# Nanobody swaps at a YtkA-like domain

A lysine projects from a loop of the target, a YtkA-like domain-containing protein from Bacillales, into a site it shares with histidines, acidic residues and a tyrosine. The binder is a 122-residue nanobody. All structures and outcomes here are computed rather than measured.

Target sequence: MNKIKGFYLLAALTIAITGCGKAKSTTSNTSSFTPTLEVAYVVKDDAVTLSFTTDLKISKEHYDQQRVEGEGHIHISLDKGDKIVVTEKQKVLDHLSKGTHEVKISLHNNDHTPYDVSKTVTFDVK

Starting nanobody: QVQLVETGGGLVQPGGSLRLSCTASGFNFRYSDMYWVRQAPGKGLEWLSGISGDDDKESYARSVKGRFTISRDNAKNTLYLQMNSLQPDDTAVYFCVKKKEGPDGDPPNENWGQGTQVTVSS

Computed backbone of the complex, before any changes:
Amino acid sequence: MNKIKGFYLLAALTIAITGCGKAKSTTSNTSSFTPTLEVAYVVKDDAVTLSFTTDLKISKEHYDQQRVEGEGHIHISLDKGDKIVVTEKQKVLDHLSKGTHEVKISLHNNDHTPYDVSKTVTFDVK
Amino acid sequence: QVQLVETGGGLVQPGGSLRLSCTASGFNFRYSDMYWVRQAPGKGLEWLSGISGDDDKESYARSVKGRFTISRDNAKNTLYLQMNSLQPDDTAVYFCVKKKEGPDGDPPNENWGQGTQVTVSS
Repeated sequence: MNKIKGFYLLAALTIAITGCGKAKSTTSNTSSFTPTLEVAYVVKDDAVTLSFTTDLKISKEHYDQQRVEGEGHIHISLDKGDKIVVTEKQKVLDHLSKGTHEVKISLHNNDHTPYDVSKTVTFDVK
Repeated sequence: QVQLVETGGGLVQPGGSLRLSCTASGFNFRYSDMYWVRQAPGKGLEWLSGISGDDDKESYARSVKGRFTISRDNAKNTLYLQMNSLQPDDTAVYFCVKKKEGPDGDPPNENWGQGTQVTVSS
């Protein structure tokens, strides 16, 4: 029973914010597309690997351009810090100090207007 | 098509105050990262202050923290720099800058205004 080694301690505090229904979108004056977001994370040593699952089409090609419905990118803020823009399905944050960290992840249109979909994860580095 | 126009510069005595304005057009101002940068005579560019498009978080260079305040009015598409306790070393051309973050560690890109002159002299 005590032979299992290499298990990562997974501590996830997640808030998935998804829009429901397709009746209206009052925040963008466009179609009622609201993407979903799930964030998984693995802490190892002084680093965290974040993995993103979303039905948003992540588009580096159209980054900082006009909206295309269903396209966009990811903003990340570590410990309320400066924005990190991600156009990939994973992000590694390394060289983290010991203690508790918070990462906010949010979905944005190509022109940076928000989809109002975000998730905050909290984890400890030992 | 990005346009940034700075106003509010001028001559002021040491210890005085000025408020700079930057009127923006051609982009989504509310959700864009913006900064102020200055260039003193014969010197390089110095970043002064920024405001985030995501959460309006403000940041300041150590040289101006406590004296300068960045803000914006989204209804007027206008960025501000309130400058207090001005000294002769604050004499410079002041620029408004729109920042475009580079995704995945790519280099950022920036759009600049023409600048406004601030002169602090007795």

Numbering runs sequentially along each chain, without an antibody scheme. Every swap is in the binder, and each mutant is compared with the reference, the best design so far.

## 1. D33→S and D106→S

Does this mutant bind more tightly or more loosely than the starting reference?

Prediction: Far more loosely. In the reference, binder D33 (CDR1) forms a salt bridge with target K83, and binder D106 (CDR3) with target K60. The mutant cannot be placed reliably, perhaps because neutral serines give up both charge pairs.

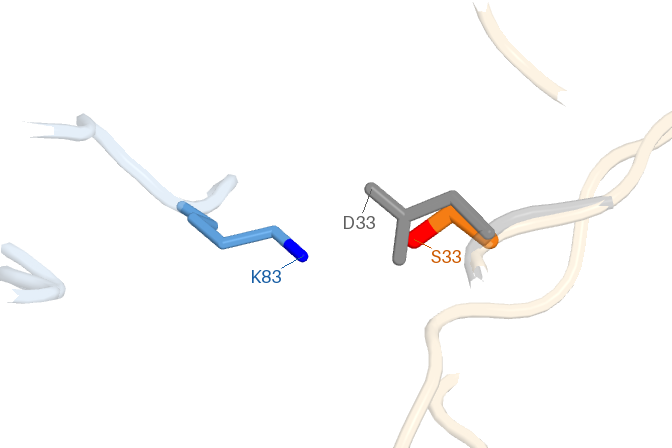
D33→S near target K83, overlaid on the reference pose, with the old side chain gray, the new orange and target residues blue. Only one of the repeated predictions is pictured each time, with dashes for its possible hydrogen bonds; a bond that most other predictions lack is treated as absent in the text.

## 2. E101→T

Is E101→T better, worse or the same for binding?

Prediction: Much worse. Binder E101 (CDR3) hydrogen-bonds through its backbone to target Y63. No dependable pose emerges with threonine, whose branching may disturb the loop's shape.

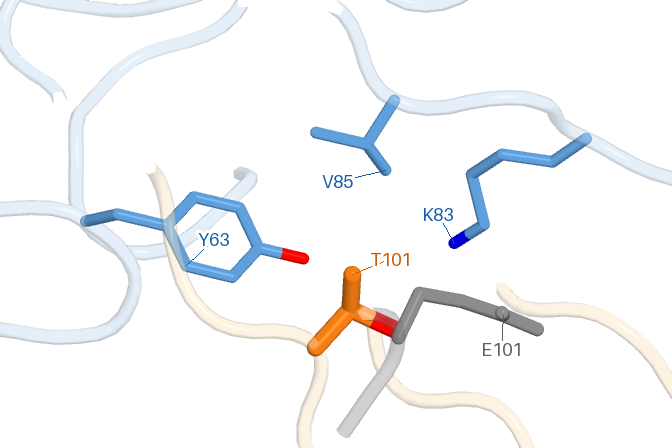
E101→T on the reference pose, with target Y63, K83 and V85.

## 3. K98→N and D104→M

True or false: these swaps weaken binding.

Prediction: True, greatly. In CDR3, K98 pairs with target D64, while D104 lies along target V85 to E88, hydrogen-bonding to V85 and T87. Asparagine lacks the charge and methionine the polar tip; either could explain the uncertain pose.

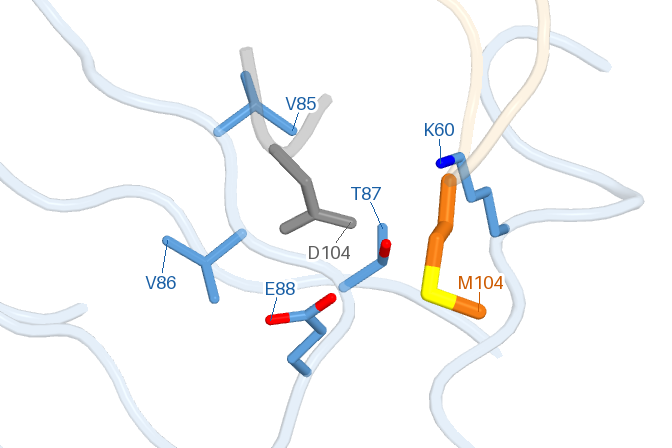
D104→M on the reference pose, with target K60 and V85 to E88.

## 4. G102→L

Should we expect G102→L to boost binding?

Prediction: No, expect a steep decline. Binder G102 (CDR3) only grazes target V85, yet the mutant has no convincing placement. The loop may need glycine's small size or flexibility.

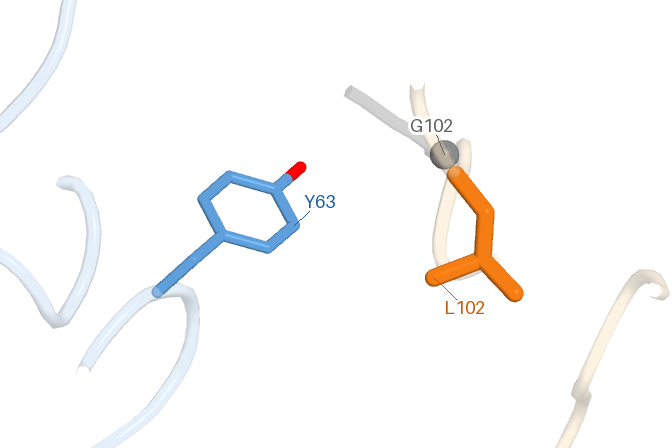
G102→L on the reference pose, with target Y63.

## 5. N28→R and D54→W

Does this pair raise binding?

Prediction: It lowers it sharply. Binder N28 (CDR1) hydrogen-bonds to target D111. Binder D54 (CDR2) hydrogen-bonds to target H75 and pairs with target K83. The bulkier replacements may not fit, but the pose is too uncertain to tell.

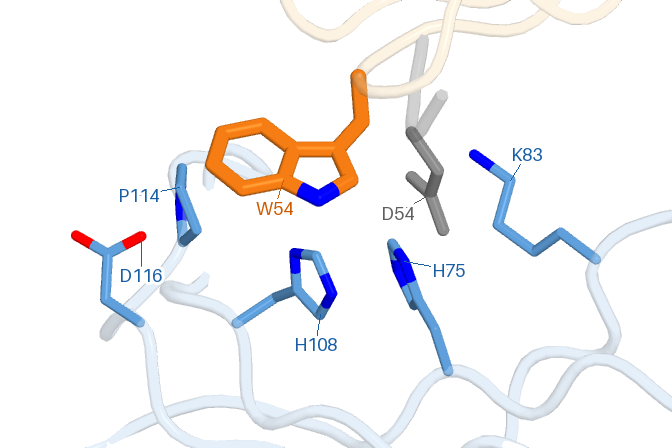
D54→W on the reference pose, with target H75, K83 and H108.

## 6. D54→E

A colleague thinks D54→E binds more poorly. Is that so?

Prediction: No, binding is comparable. Glutamate keeps the hydrogen bond to target H75 and touches target K83, without the salt bridge. The pose shifts, breaking binder K57's hydrogen bond to target K80 and binder K100's salt bridge with target D64. A longer acid seems tolerated, but the reference stays.

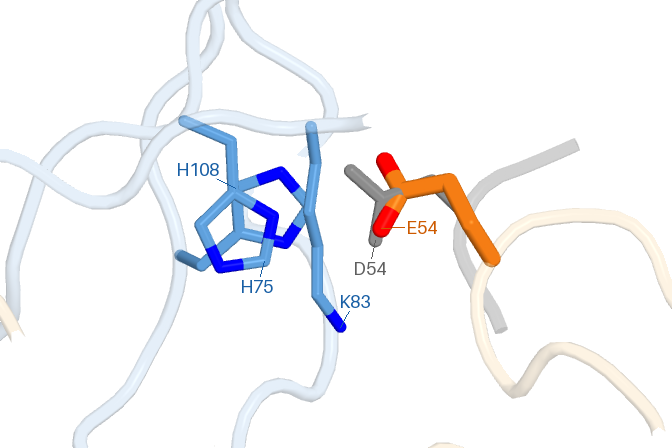
D54→E with target H75, K83 and H108.

## 7. K98→D

Does K98→D make binding tighter or looser?

Prediction: Tighter, and this mutant becomes the reference. The old salt bridge to target D64 disappears, and aspartate finds no lasting partner. In the shifted pose, binder K100 meets target H112 but gives up its contact with target Y63 and salt bridge with target D64. Binder N28 releases target D111. These contacts do not readily explain the gain.

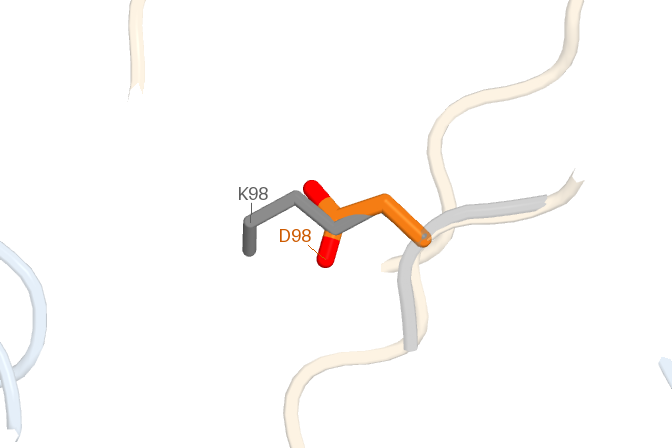
K98→D, with the old binder overlaid on the new pose.

## 8. K100→S and E101→P

Is this mutant better, worse or the same?

Prediction: Far worse. Binder K100 (CDR3) rests against target D64 and H112, which serine merely brushes as the pose shifts. Proline keeps the backbone hydrogen bond to target Y63 and lies against target K83 and V85. Lost reach or a stiffer loop could be responsible.

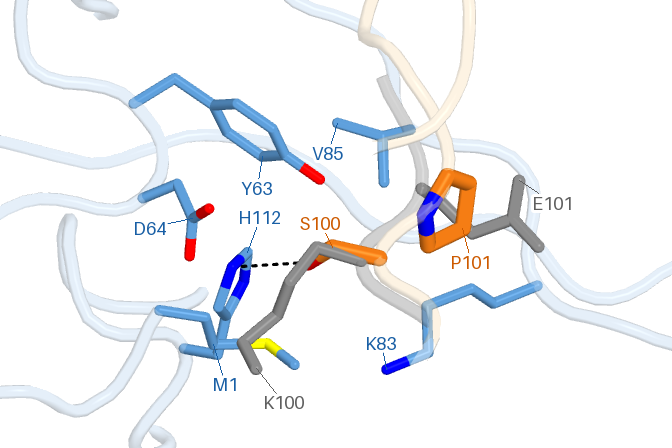
K100→S and E101→P near target Y63, D64, K83, V85 and H112, with the old binder on the new pose.

## 9. K57→T and V97→M

True or false: this mutant binds less well than the reference.

Prediction: False; it binds better, and both swaps carry forward. Binder K57 (CDR2) hydrogen-bonds to target K80's backbone, and binder V97 (CDR3) touches target F7. Neither replacement holds a steady contact, but binder D54 settles against target H75. The shifted pose may explain the gain, though neither swap is tested alone.

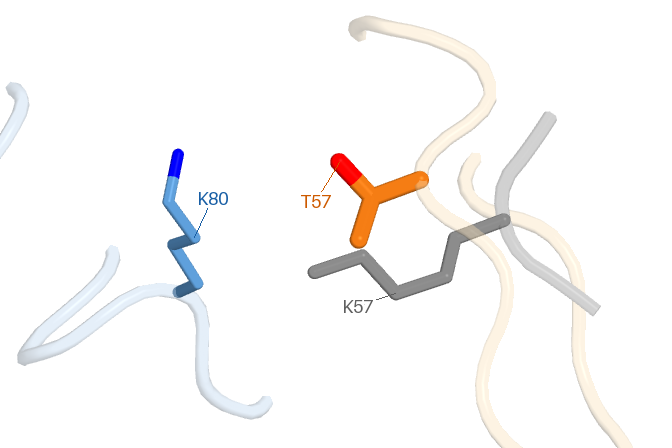
K57→T with target K80.

## 10. G102→Y and D106→W

Should we expect a boost from these aromatics?

Prediction: No, expect a large drop. Tyrosine replaces the glycine skimming target V85, and tryptophan removes an acid paired with target K60. No trustworthy pose results; crowding and lost charge are both plausible causes.

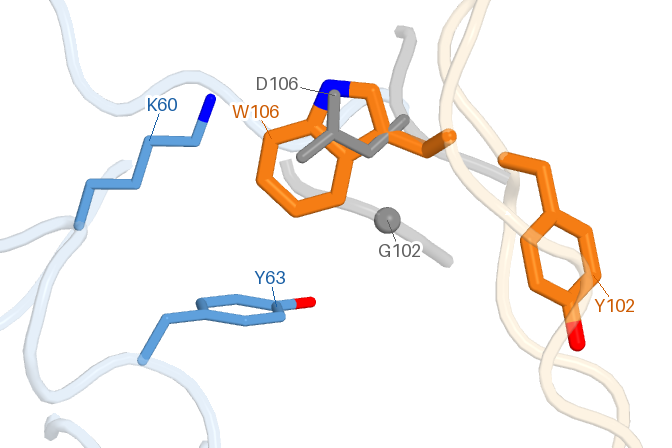
G102→Y and D106→W on the reference pose, with target K60 and Y63.

## 11. K100→S

Does K100→S alone raise binding?

Prediction: It doesn't; it lowers it. In this reference, binder K100 lies against target D64 and H112 and again forms a salt bridge with that aspartate. The pose shifts and binder D54 meets target H108, but serine keeps no steady contact, probably for want of length and charge.

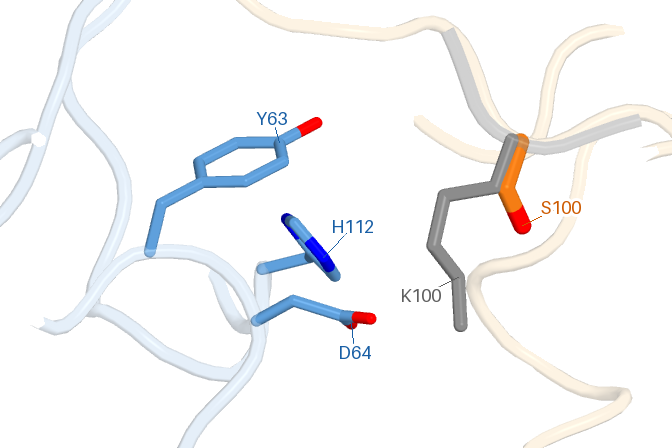
K100→S with target Y63, D64 and H112.

## 12. D98→K and K100→R

A colleague expects poorer binding from this pair. Do you agree?

Prediction: No, it binds more strongly and becomes the reference. In a shifted pose, binder R100 keeps lysine's contacts and adds a hydrogen bond to target H112, despite approaching the target's positive K83. Restored binder K98 has no steady partner. Arginine's broad hydrogen-bonding tip may help, but the swaps' effects cannot be separated.

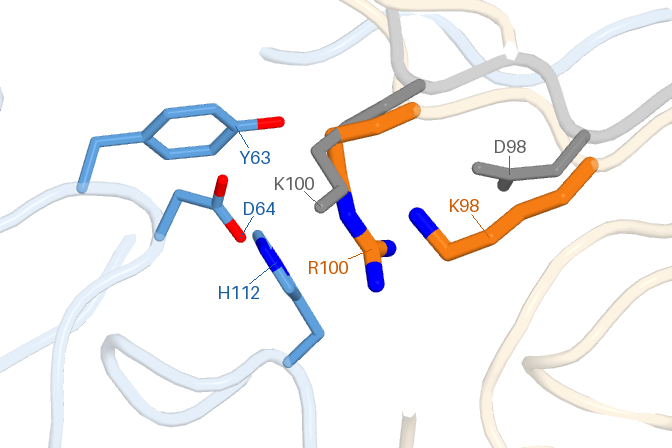
D98→K and K100→R with target Y63, D64 and H112.

## 13. P103→Y and D106→Q

Does this mutant hold the target more tightly or more loosely?

Prediction: Much more loosely. Binder P103 (CDR3) sits against target K60 and Y63. Tyrosine also reaches target V85 and T87 and hydrogen-bonds to target K60's backbone, but glutamine loses the salt bridge to that lysine. As the pose shifts, binder D104 loses its backbone pairing with target V85 and contact with target V86. The losses apparently outweigh the additions.

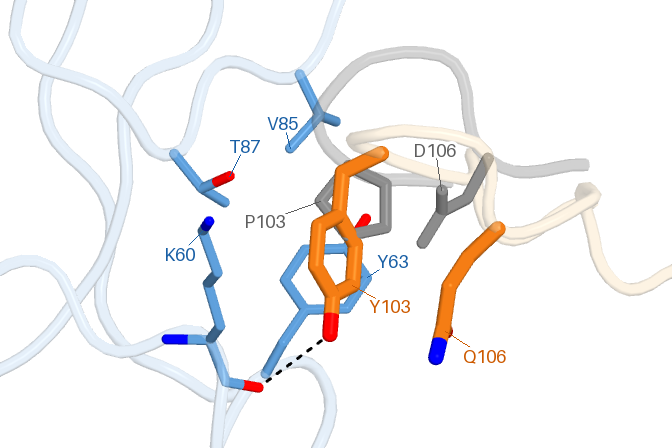
P103→Y and D106→Q with target K60, Y63, V85 and T87.

## 14. P103→Y

Is P103→Y alone better, worse or the same?

Prediction: Far worse. Tyrosine again adds contact with target V85 and T87, while binder D104 loses its contact with target V86 and hydrogen bond to target T87's backbone. Proline's compact ring may hold its neighbor in place.

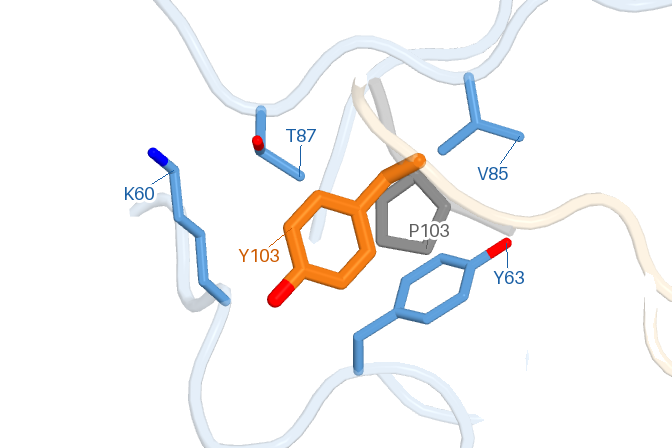
P103→Y near target K60, Y63, V85 and T87, with the old binder on the new pose.

## 15. D33→S and R100→S

True or false: these serines reduce binding.

Prediction: True, by a wide margin. Binder S33 loses the salt bridge to target K83. Binder S100 hydrogen-bonds to target D64 but lacks arginine's salt bridge and hold on target H112. The pose shifts, breaking binder D54's hydrogen bond to target H75. Binder N28 and K98 regain target D111 and D64, apparently too little compensation.

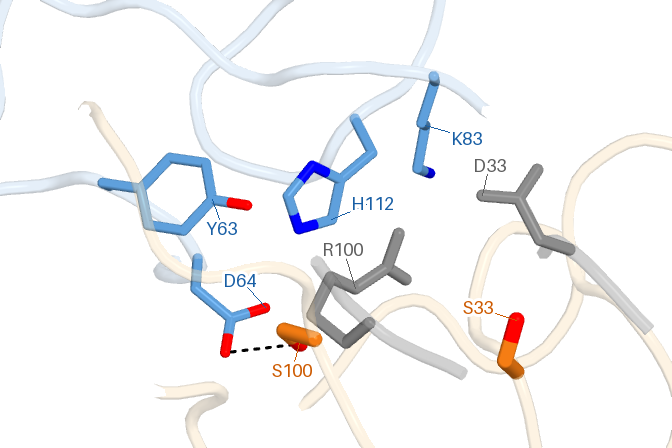
D33→S and R100→S with target Y63, D64, K83 and H112.

## 16. Y31→G and P103→T

Should we expect these swaps to improve binding?

Prediction: No, expect a severe decline. Binder Y31 (CDR1) covers target T113 and P114, while binder P103 meets target K60 and Y63. The mutant's placement is unresolved; losing either ring could be the cause.

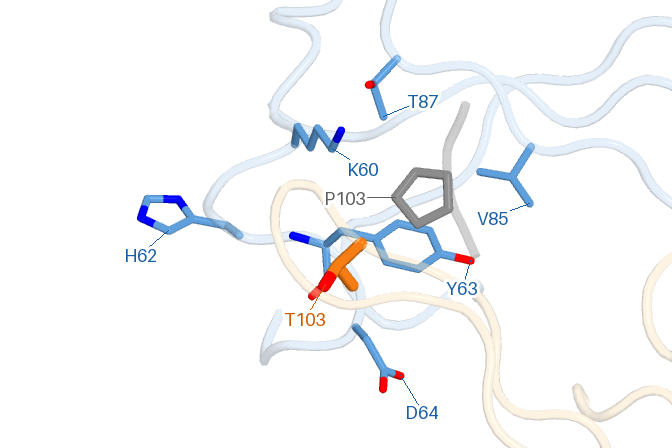
P103→T on the reference pose, with target K60, Y63, V85 and T87.

## What this target wants

The best design carries K57→T, V97→M and K100→R, and is predicted to bind far better than the start.

Its sequence: QVQLVETGGGLVQPGGSLRLSCTASGFNFRYSDMYWVRQAPGKGLEWLSGISGDDDTESYARSVKGRFTISRDNAKNTLYLQMNSLQPDDTAVYFCMKKREGPDGDPPNENWGQGTQVTVSS

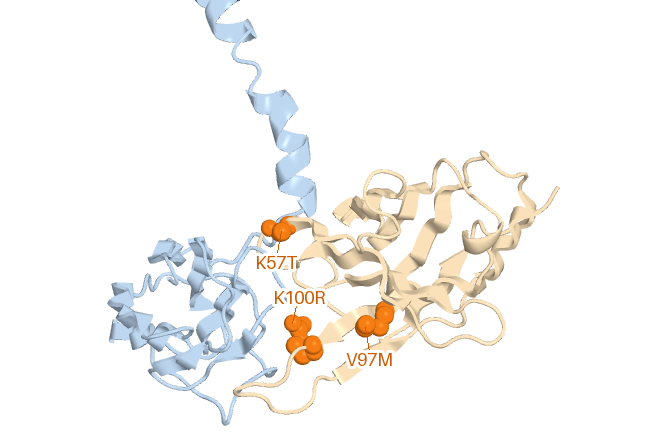
The final complex, target pale blue and binder pale orange, with side chains that differ from the start as orange spheres.

The predictions favor acids facing the target's lysines: binder D33 and D54 at K83, D55 at K104, and D104 and D106 at K60. Glutamate also serves at binder position 54. They favor a long, positive side chain at binder position 100, reaching target D64 and H112, and the best design keeps aromatic Y31 over target T113 and P114.

In CDR3, they favor E101, small G102 and compact P103, which probably position D104 along target V85 to E88. They disfavor bulk at binder positions 102 and 103, threonine at 101 and serine at 100. Removing the lysine-facing acids also looks costly, though that evidence comes only from paired swaps.